The binder covered a patch of the target where two helices and the short loop between them presented exposed hydrophobic side chains, a stretch of accessible backbone and several arginines. The target was a putative DNA-binding protein from Rhodospirillales, possibly one domain of it.

Target sequence: MLYTAPEICRRVGERVRTLRLARGLSQSVLAERAGVSFSTYRRLEATGQVSFADIVRTAIALRAEDALLELFPAPEYATLNEALKQTAPGPRRAPRRRKGADECA

Starting binder: SSRIEELKREAYELIRELKSMKMEEKTKELVETLEKLLKSDDGDEQDFEDIVELLEKILEKVKASS

Predicted structure:
């Protein structure tokens, strides 16, 4: 099955609506909490065709932003082997003088 | 306004029918959450349409499980 962009947007809007209802929130209350205008919020639920920033604001208000933080992961950071290769075993030779100084009040 | 009153009446009828049936605890919590939203002053016609539609789906699922 191939999805068009409008279809994906609509599906996201439907998922937002379902989550909002499961949290017992009206459209007006959620829009206010997200800092999104009521008209923009209604368009989000109906079509999903709003700015990405407004989608992020809404996700934060629903405490659902974690999935967005995983969107488009960098290929070099997606594997443990790549991360380990980029992180040299440097702490054996770490300069130690600054770590102790930062702990003093 | 008469549309909102009709939607609320439909929602309360669905809730009453659901409360007469055995429901899983998570389903019961969802119905109670929707009932609280239905009673709040925050909702508009679209919210009540959404509530009715979801309650209808819940009722069909509960009937299919009985």

None of these binders was made or assayed, and all structures and binding effects were computed.

In the starting model, the binder's second helix laid L30, L34 and L37 along target residues L21 to S26. Its third helix set D47 and D50 against the target's arginines and L54 against L21, while loop residue D42 reached target S26, S28 and V29. Each variant was built on and compared with the best design so far, called the reference. Mutations always refer to the binder.

## Variant 1: L37->K/D44->A

Binder L37 rested on the target's G24, L25 and S26 loop, and D44 grazed target Q27 and F38. Predicted binding was far weaker. No reliable complex emerged, and the two mutations could not be separated here.

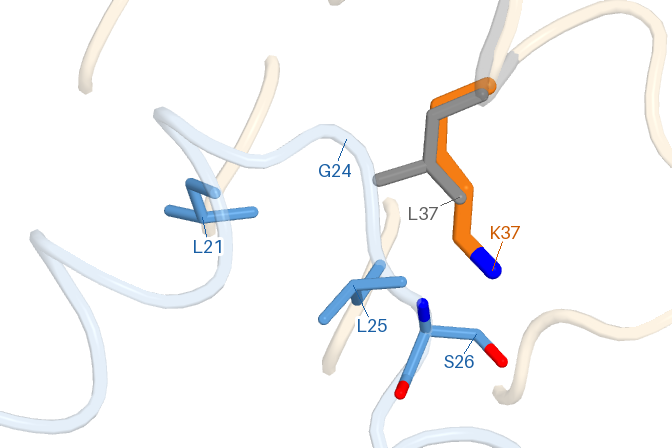
L37->K overlaid on the reference pose near target L21 and G24 to S26, with the old side chain gray, the new one orange and the target blue. Here and below, any dashes link polar atoms that lie close in one sampled model; the discussion ignores those that don't recur across predictions.

## Variant 2: L37->A

The leucine covering the target loop was shortened to alanine. This variant came out far behind in the prediction, with no dependable pose. A methyl group probably could not fill the space that leucine had occupied.

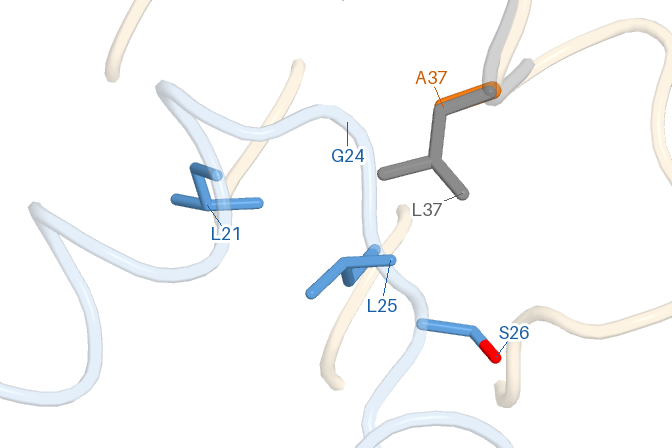
L37->A overlaid on the reference pose, with target L21 and G24 to S26.

## Variant 3: L34->M/D47->F

Binder L34 lay against target L21. D47 formed a salt bridge with target R20, touched S26 and hydrogen-bonded to the backbone of Q27. The pair was predicted to weaken binding greatly, leaving the pose uncertain. Phenylalanine could make neither polar interaction, although methionine may also have contributed.

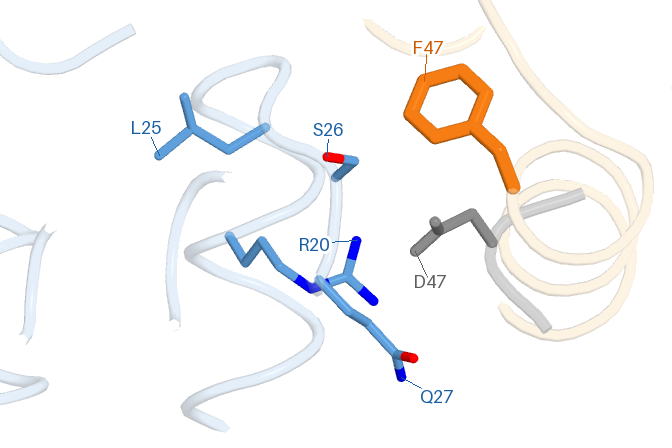
D47->F beside target R20 and L25 to Q27.

## Variant 4: D44->A

This mutation removed a loop carboxylate that only brushed target Q27 and F38. The variant was expected to be a much weaker binder and had no reliable pose. Such marginal contacts did not explain the loss; the aspartate may have helped shape the binder's own loop.

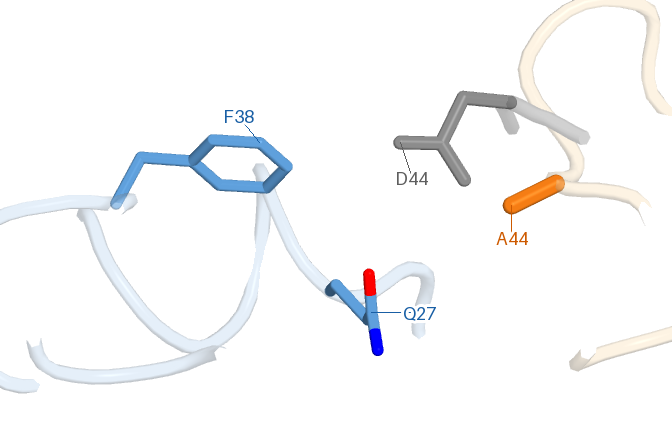
D44->A near target Q27 and F38.

## Variant 5: D47->N

Asparagine replaced the binder's salt-bridge partner for target R20, keeping its size but removing its charge. The variant fell far behind in the prediction and could not be placed with confidence, suggesting that the charge mattered.

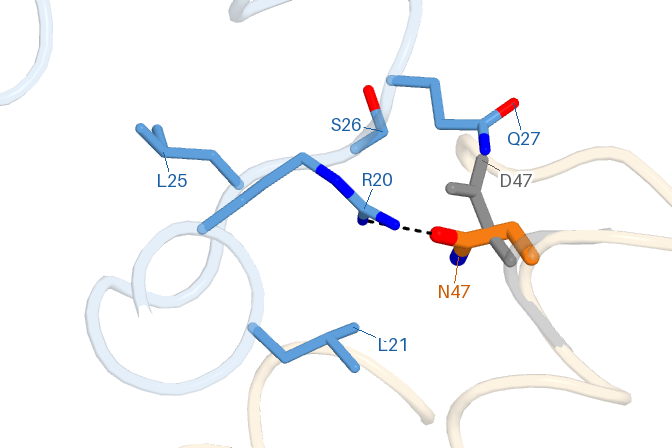
D47->N among target R20, L21 and L25 to Q27.

## Variant 6: L37->Q/D47->Q

Glutamine replaced both the leucine on the target loop and the aspartate paired with target R20. Predicted binding weakened, though less drastically than before. Q37 touched target G24 and hydrogen-bonded to the L21 backbone, while Q47 hydrogen-bonded to R20 and the L25 backbone. Binder L54 gained target T18, and D42 lost V29. The new bonds apparently compensated only partly for the lost packing and salt bridge.

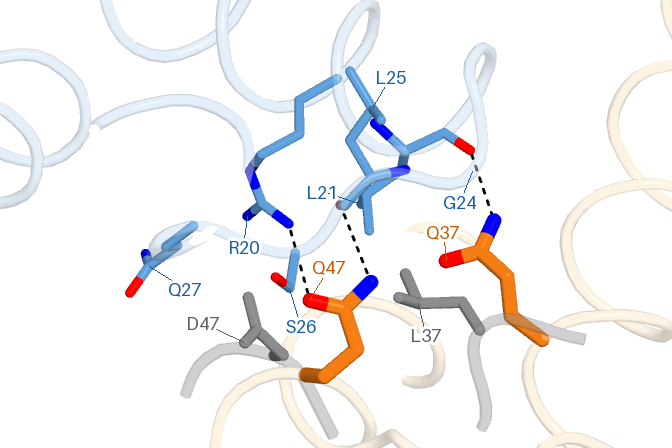
L37->Q/D47->Q with target R20, L21 and G24 to Q27.

## Variant 7: L37->A/D44->E

Binder L37, on the target loop, was again shortened, while D44, at the fringe of target Q27 and F38, was lengthened. A much weaker binder was expected, and no convincing pose was found. L37->A alone had done the same, so glutamate offered no rescue and its own effect remained unknown.

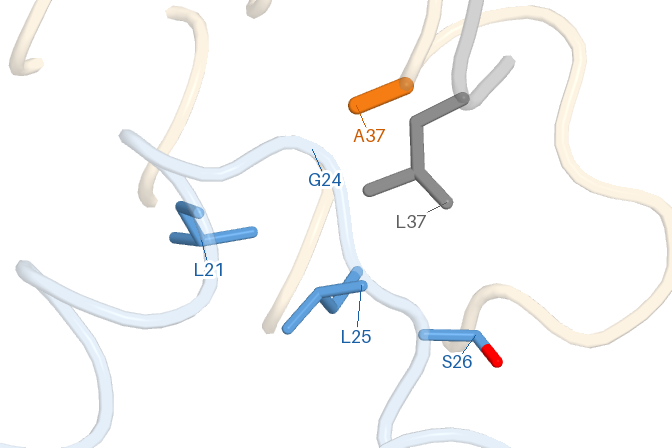
L37->A beside target L21 and G24 to S26.

## Variant 8: I51->L

Binder I51, in glancing contact with target L21, was exchanged for its isomer. The prediction was essentially unchanged. Leucine remained just as peripheral, and a new hydrogen bond from binder D47 to target Q27 brought no evident benefit.

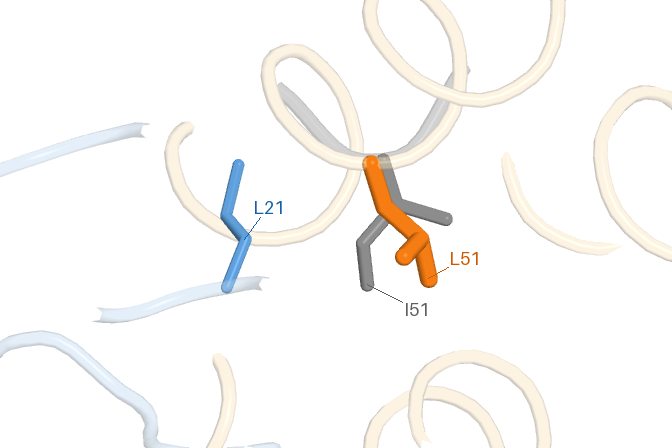
I51->L near target L21.

## Variant 9: K28->A/L54->Y

Binder K28 had no persistent target contact, whereas L54 leaned on target L21. The variant came out far ahead in the prediction and became the reference. Y54 kept the L21 contact, and D47 gained a hydrogen bond to target Q27. A broad ring plausibly covered the exposed leucine better, although this pair alone could not assign the credit.

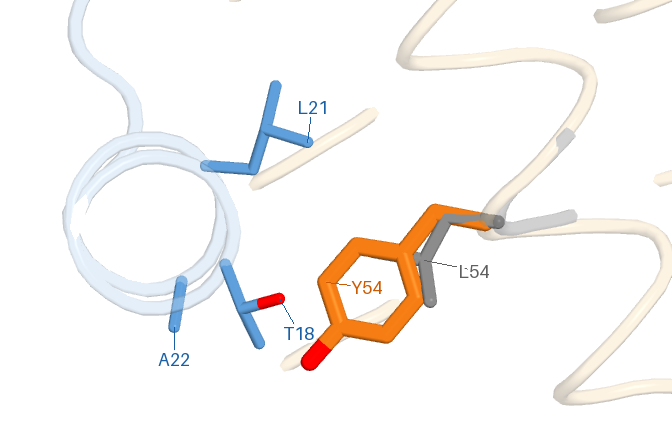
L54->Y beside target T18, L21 and A22.

## Variant 10: D47->S/D50->M

Both binder aspartates formed salt bridges with target R20; D47 also held S26 and Q27, while D50 touched R17 and L21 and lay near E45. Replacing them was predicted to weaken binding sharply. No trustworthy pose remained, plausibly because R20 had lost both acidic partners.

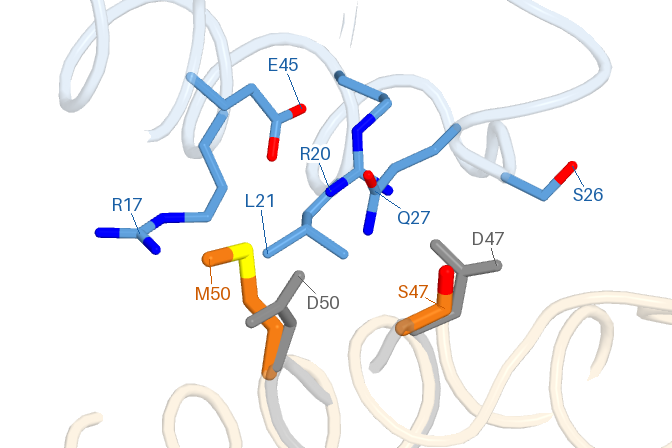
D47->S/D50->M overlaid on the reference pose, with target R17, R20, L21, S26, Q27 and E45.

## Variant 11: G43->A

A methyl group was added to a binder loop glycine that skimmed target S26. The mutation was predicted to strengthen binding and was carried forward. The contacts stayed the same and offered no explanation, though alanine may have stiffened the loop.

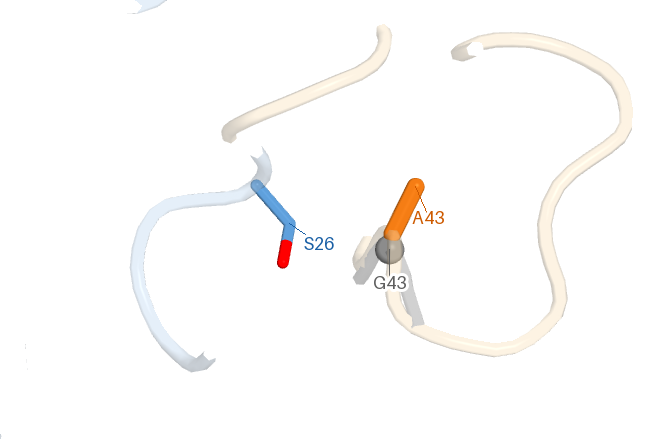
G43->A near target S26.

## Variant 12: D47->N/I51->V

Binder D47 was paired with target R20, and I51 lay at the edge of L21. This variant was expected to be a far weaker binder. N47 kept the S26 and Q27 contacts but only hydrogen-bonded to R20, and V51 remained peripheral. Elsewhere, binder D42 traded target V29 for a hydrogen bond to S26, E53 paired with R17, and Y54 reached A22. As in variant 5, the missing charge was the likely cause.

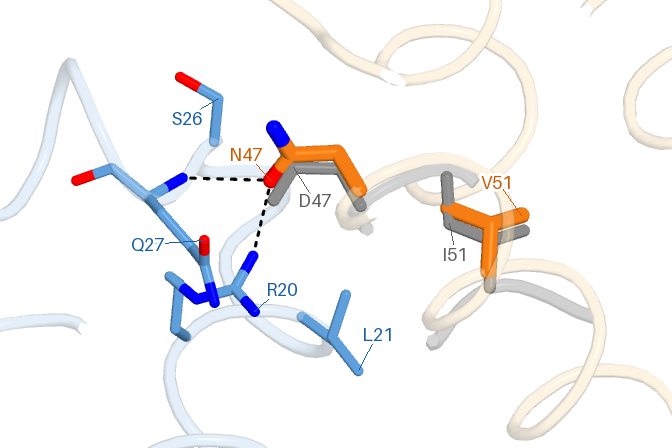
D47->N/I51->V with target R20, L21, S26 and Q27.

## Variant 13: Q46->D/D50->G

Binder Q46 lightly touched target Q27 and R42. D50 formed salt bridges with R17 and R20 and touched L21, but sat near the like-charged E45. The variant came out ahead in the prediction and became the reference. D46 engaged target R17 through a salt bridge and a backbone hydrogen bond, and also hydrogen-bonded to Q27, though it too lay near E45. G50 made little contact, and Y54 gained target A22. Moving the acid one helical turn may have suited R17 better, but neither mutation was tried alone.

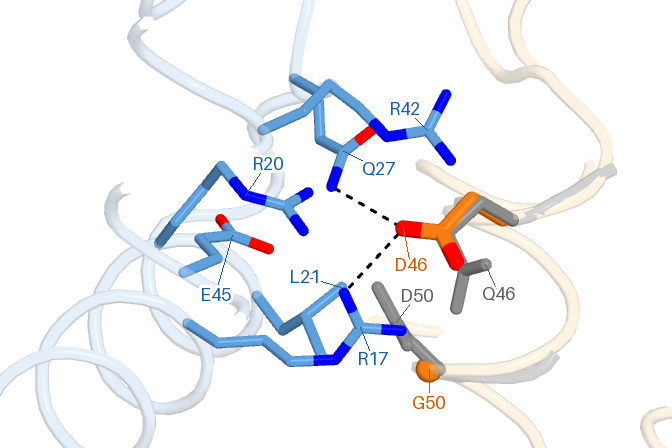
Q46->D/D50->G among target R17, R20, L21, Q27, R42 and E45.

## Variant 14: L30->I/E53->Y

Binder L30 sat against target A22, and E53 just reached R17. Together the mutations were predicted to weaken binding. Neither new residue kept a lasting contact, so the cost could have come from isoleucine's different branching, the lost charge near R17, or both.

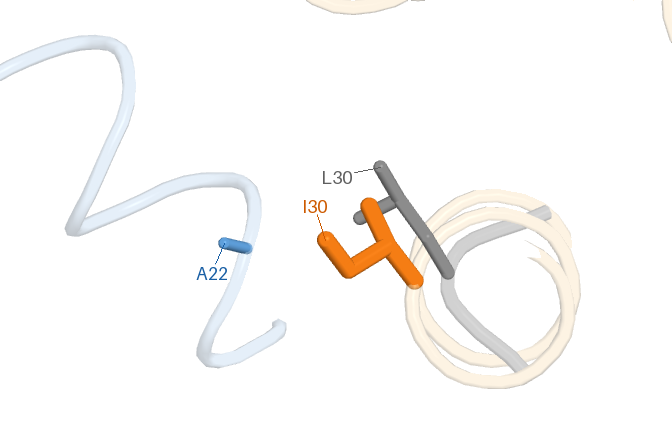
L30->I near target A22.

## Variant 15: L34->D/L37->V

The binder leucines covering target L21 and the adjoining loop were both replaced. The variant finished far behind in the prediction, without a credible pose. Aspartate probably suited the hydrophobic L21 poorly, and valine may have been too short to cover the loop.

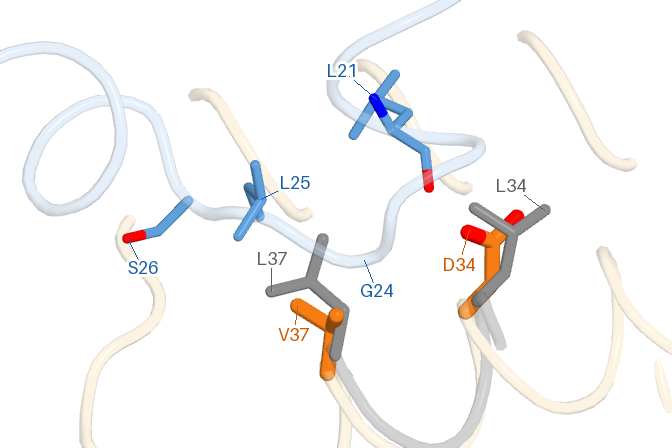
L34->D/L37->V overlaid on the reference pose, with target L21 and G24 to S26.

## Variant 16: D42->E

The binder aspartate resting on target V29 was extended by one methylene. Predicted binding hardly moved, and the reference stood. Glutamate kept the contact, suggesting that this edge had room for either acid.

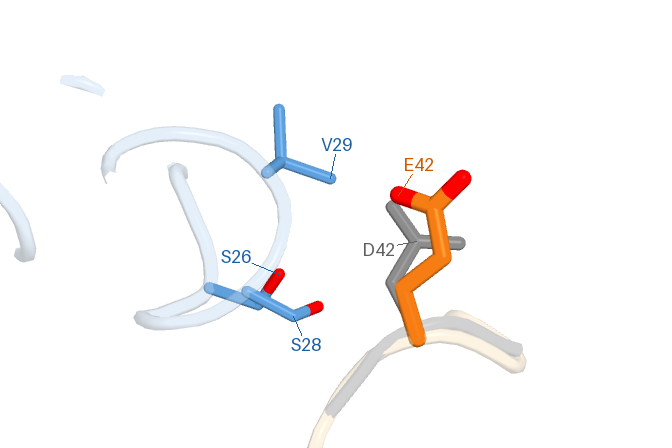
D42->E beside target S26, S28 and V29.

## Variant 17: A28->K

Lysine was restored at binder position 28, where alanine made no regular target contact. The variant came out level in the prediction and was not kept. Lysine also stayed clear of the target, which pointed to L54->Y as the source of the gain in variant 9.

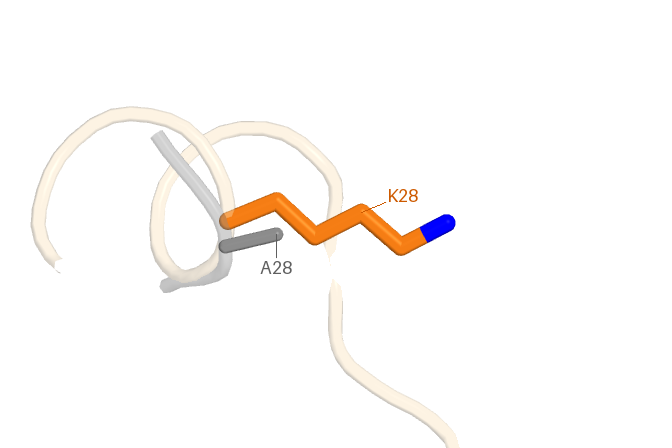
A28->K, with no target residue close enough to be drawn.

## Variant 18: R16->A/I51->V

Binder R16 lay away from the interface, and I51 grazed target L21. No appreciable change in binding was predicted, so the reference was retained. The new residues made no closer contact, although binder T33 now touched target R23 and D44 paired with R42. The apparent tolerance of valine further implicated D47->N in variant 12.

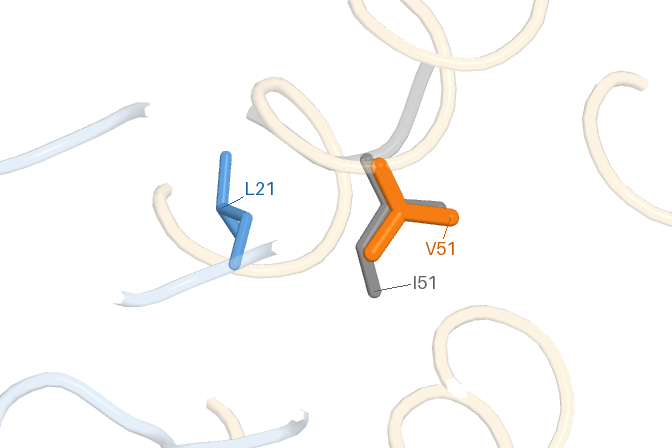
I51->V near target L21.

## The final design and the target's preferences

The best design was variant 13, carrying K28->A/G43->A/Q46->D/D50->G/L54->Y. It had a confidently modelled interface and was expected to be a much stronger binder than the starting design.

Final binder: SSRIEELKREAYELIRELKSMKMEEKTAELVETLEKLLKSDDADEDDFEGIVEYLEKILEKVKASS

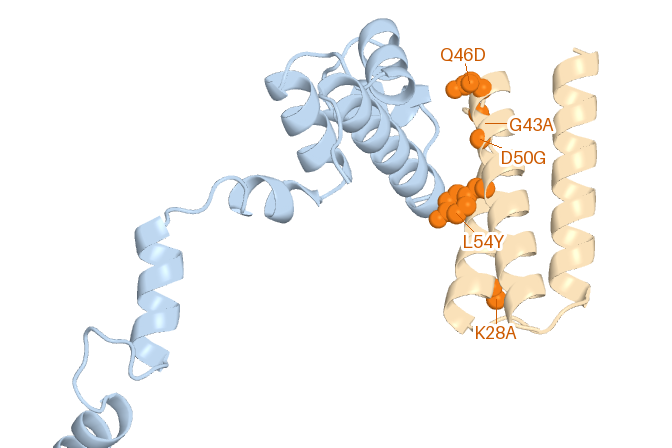
The final complex, with the target pale blue, the binder pale orange and side chains that differ from the start as orange spheres.

The predictions favored hydrophobic cover beside well-placed acids. Binder L37 covered the target's G24 to S26 loop, and Y54 spread over T18, L21 and A22. L30 and L34 completed this surface, although they were changed only alongside other positions. On the polar side, the models favored aspartate at binder position 47 for target R20 and the Q27 backbone, and an aspartate at 46 facing R17, in combination with glycine at 50.

In the binder loop, alanine was preferred at 43 and aspartate over alanine at 44, for reasons the contacts did not reveal. Positions 16, 28, 42 and 51 tolerated the substitutions tried. The predictions argued chiefly against shortening L37 or making it polar, neutralizing D47, and removing the D44 side chain, and new hydrogen bonds did not make up for lost packing or charge.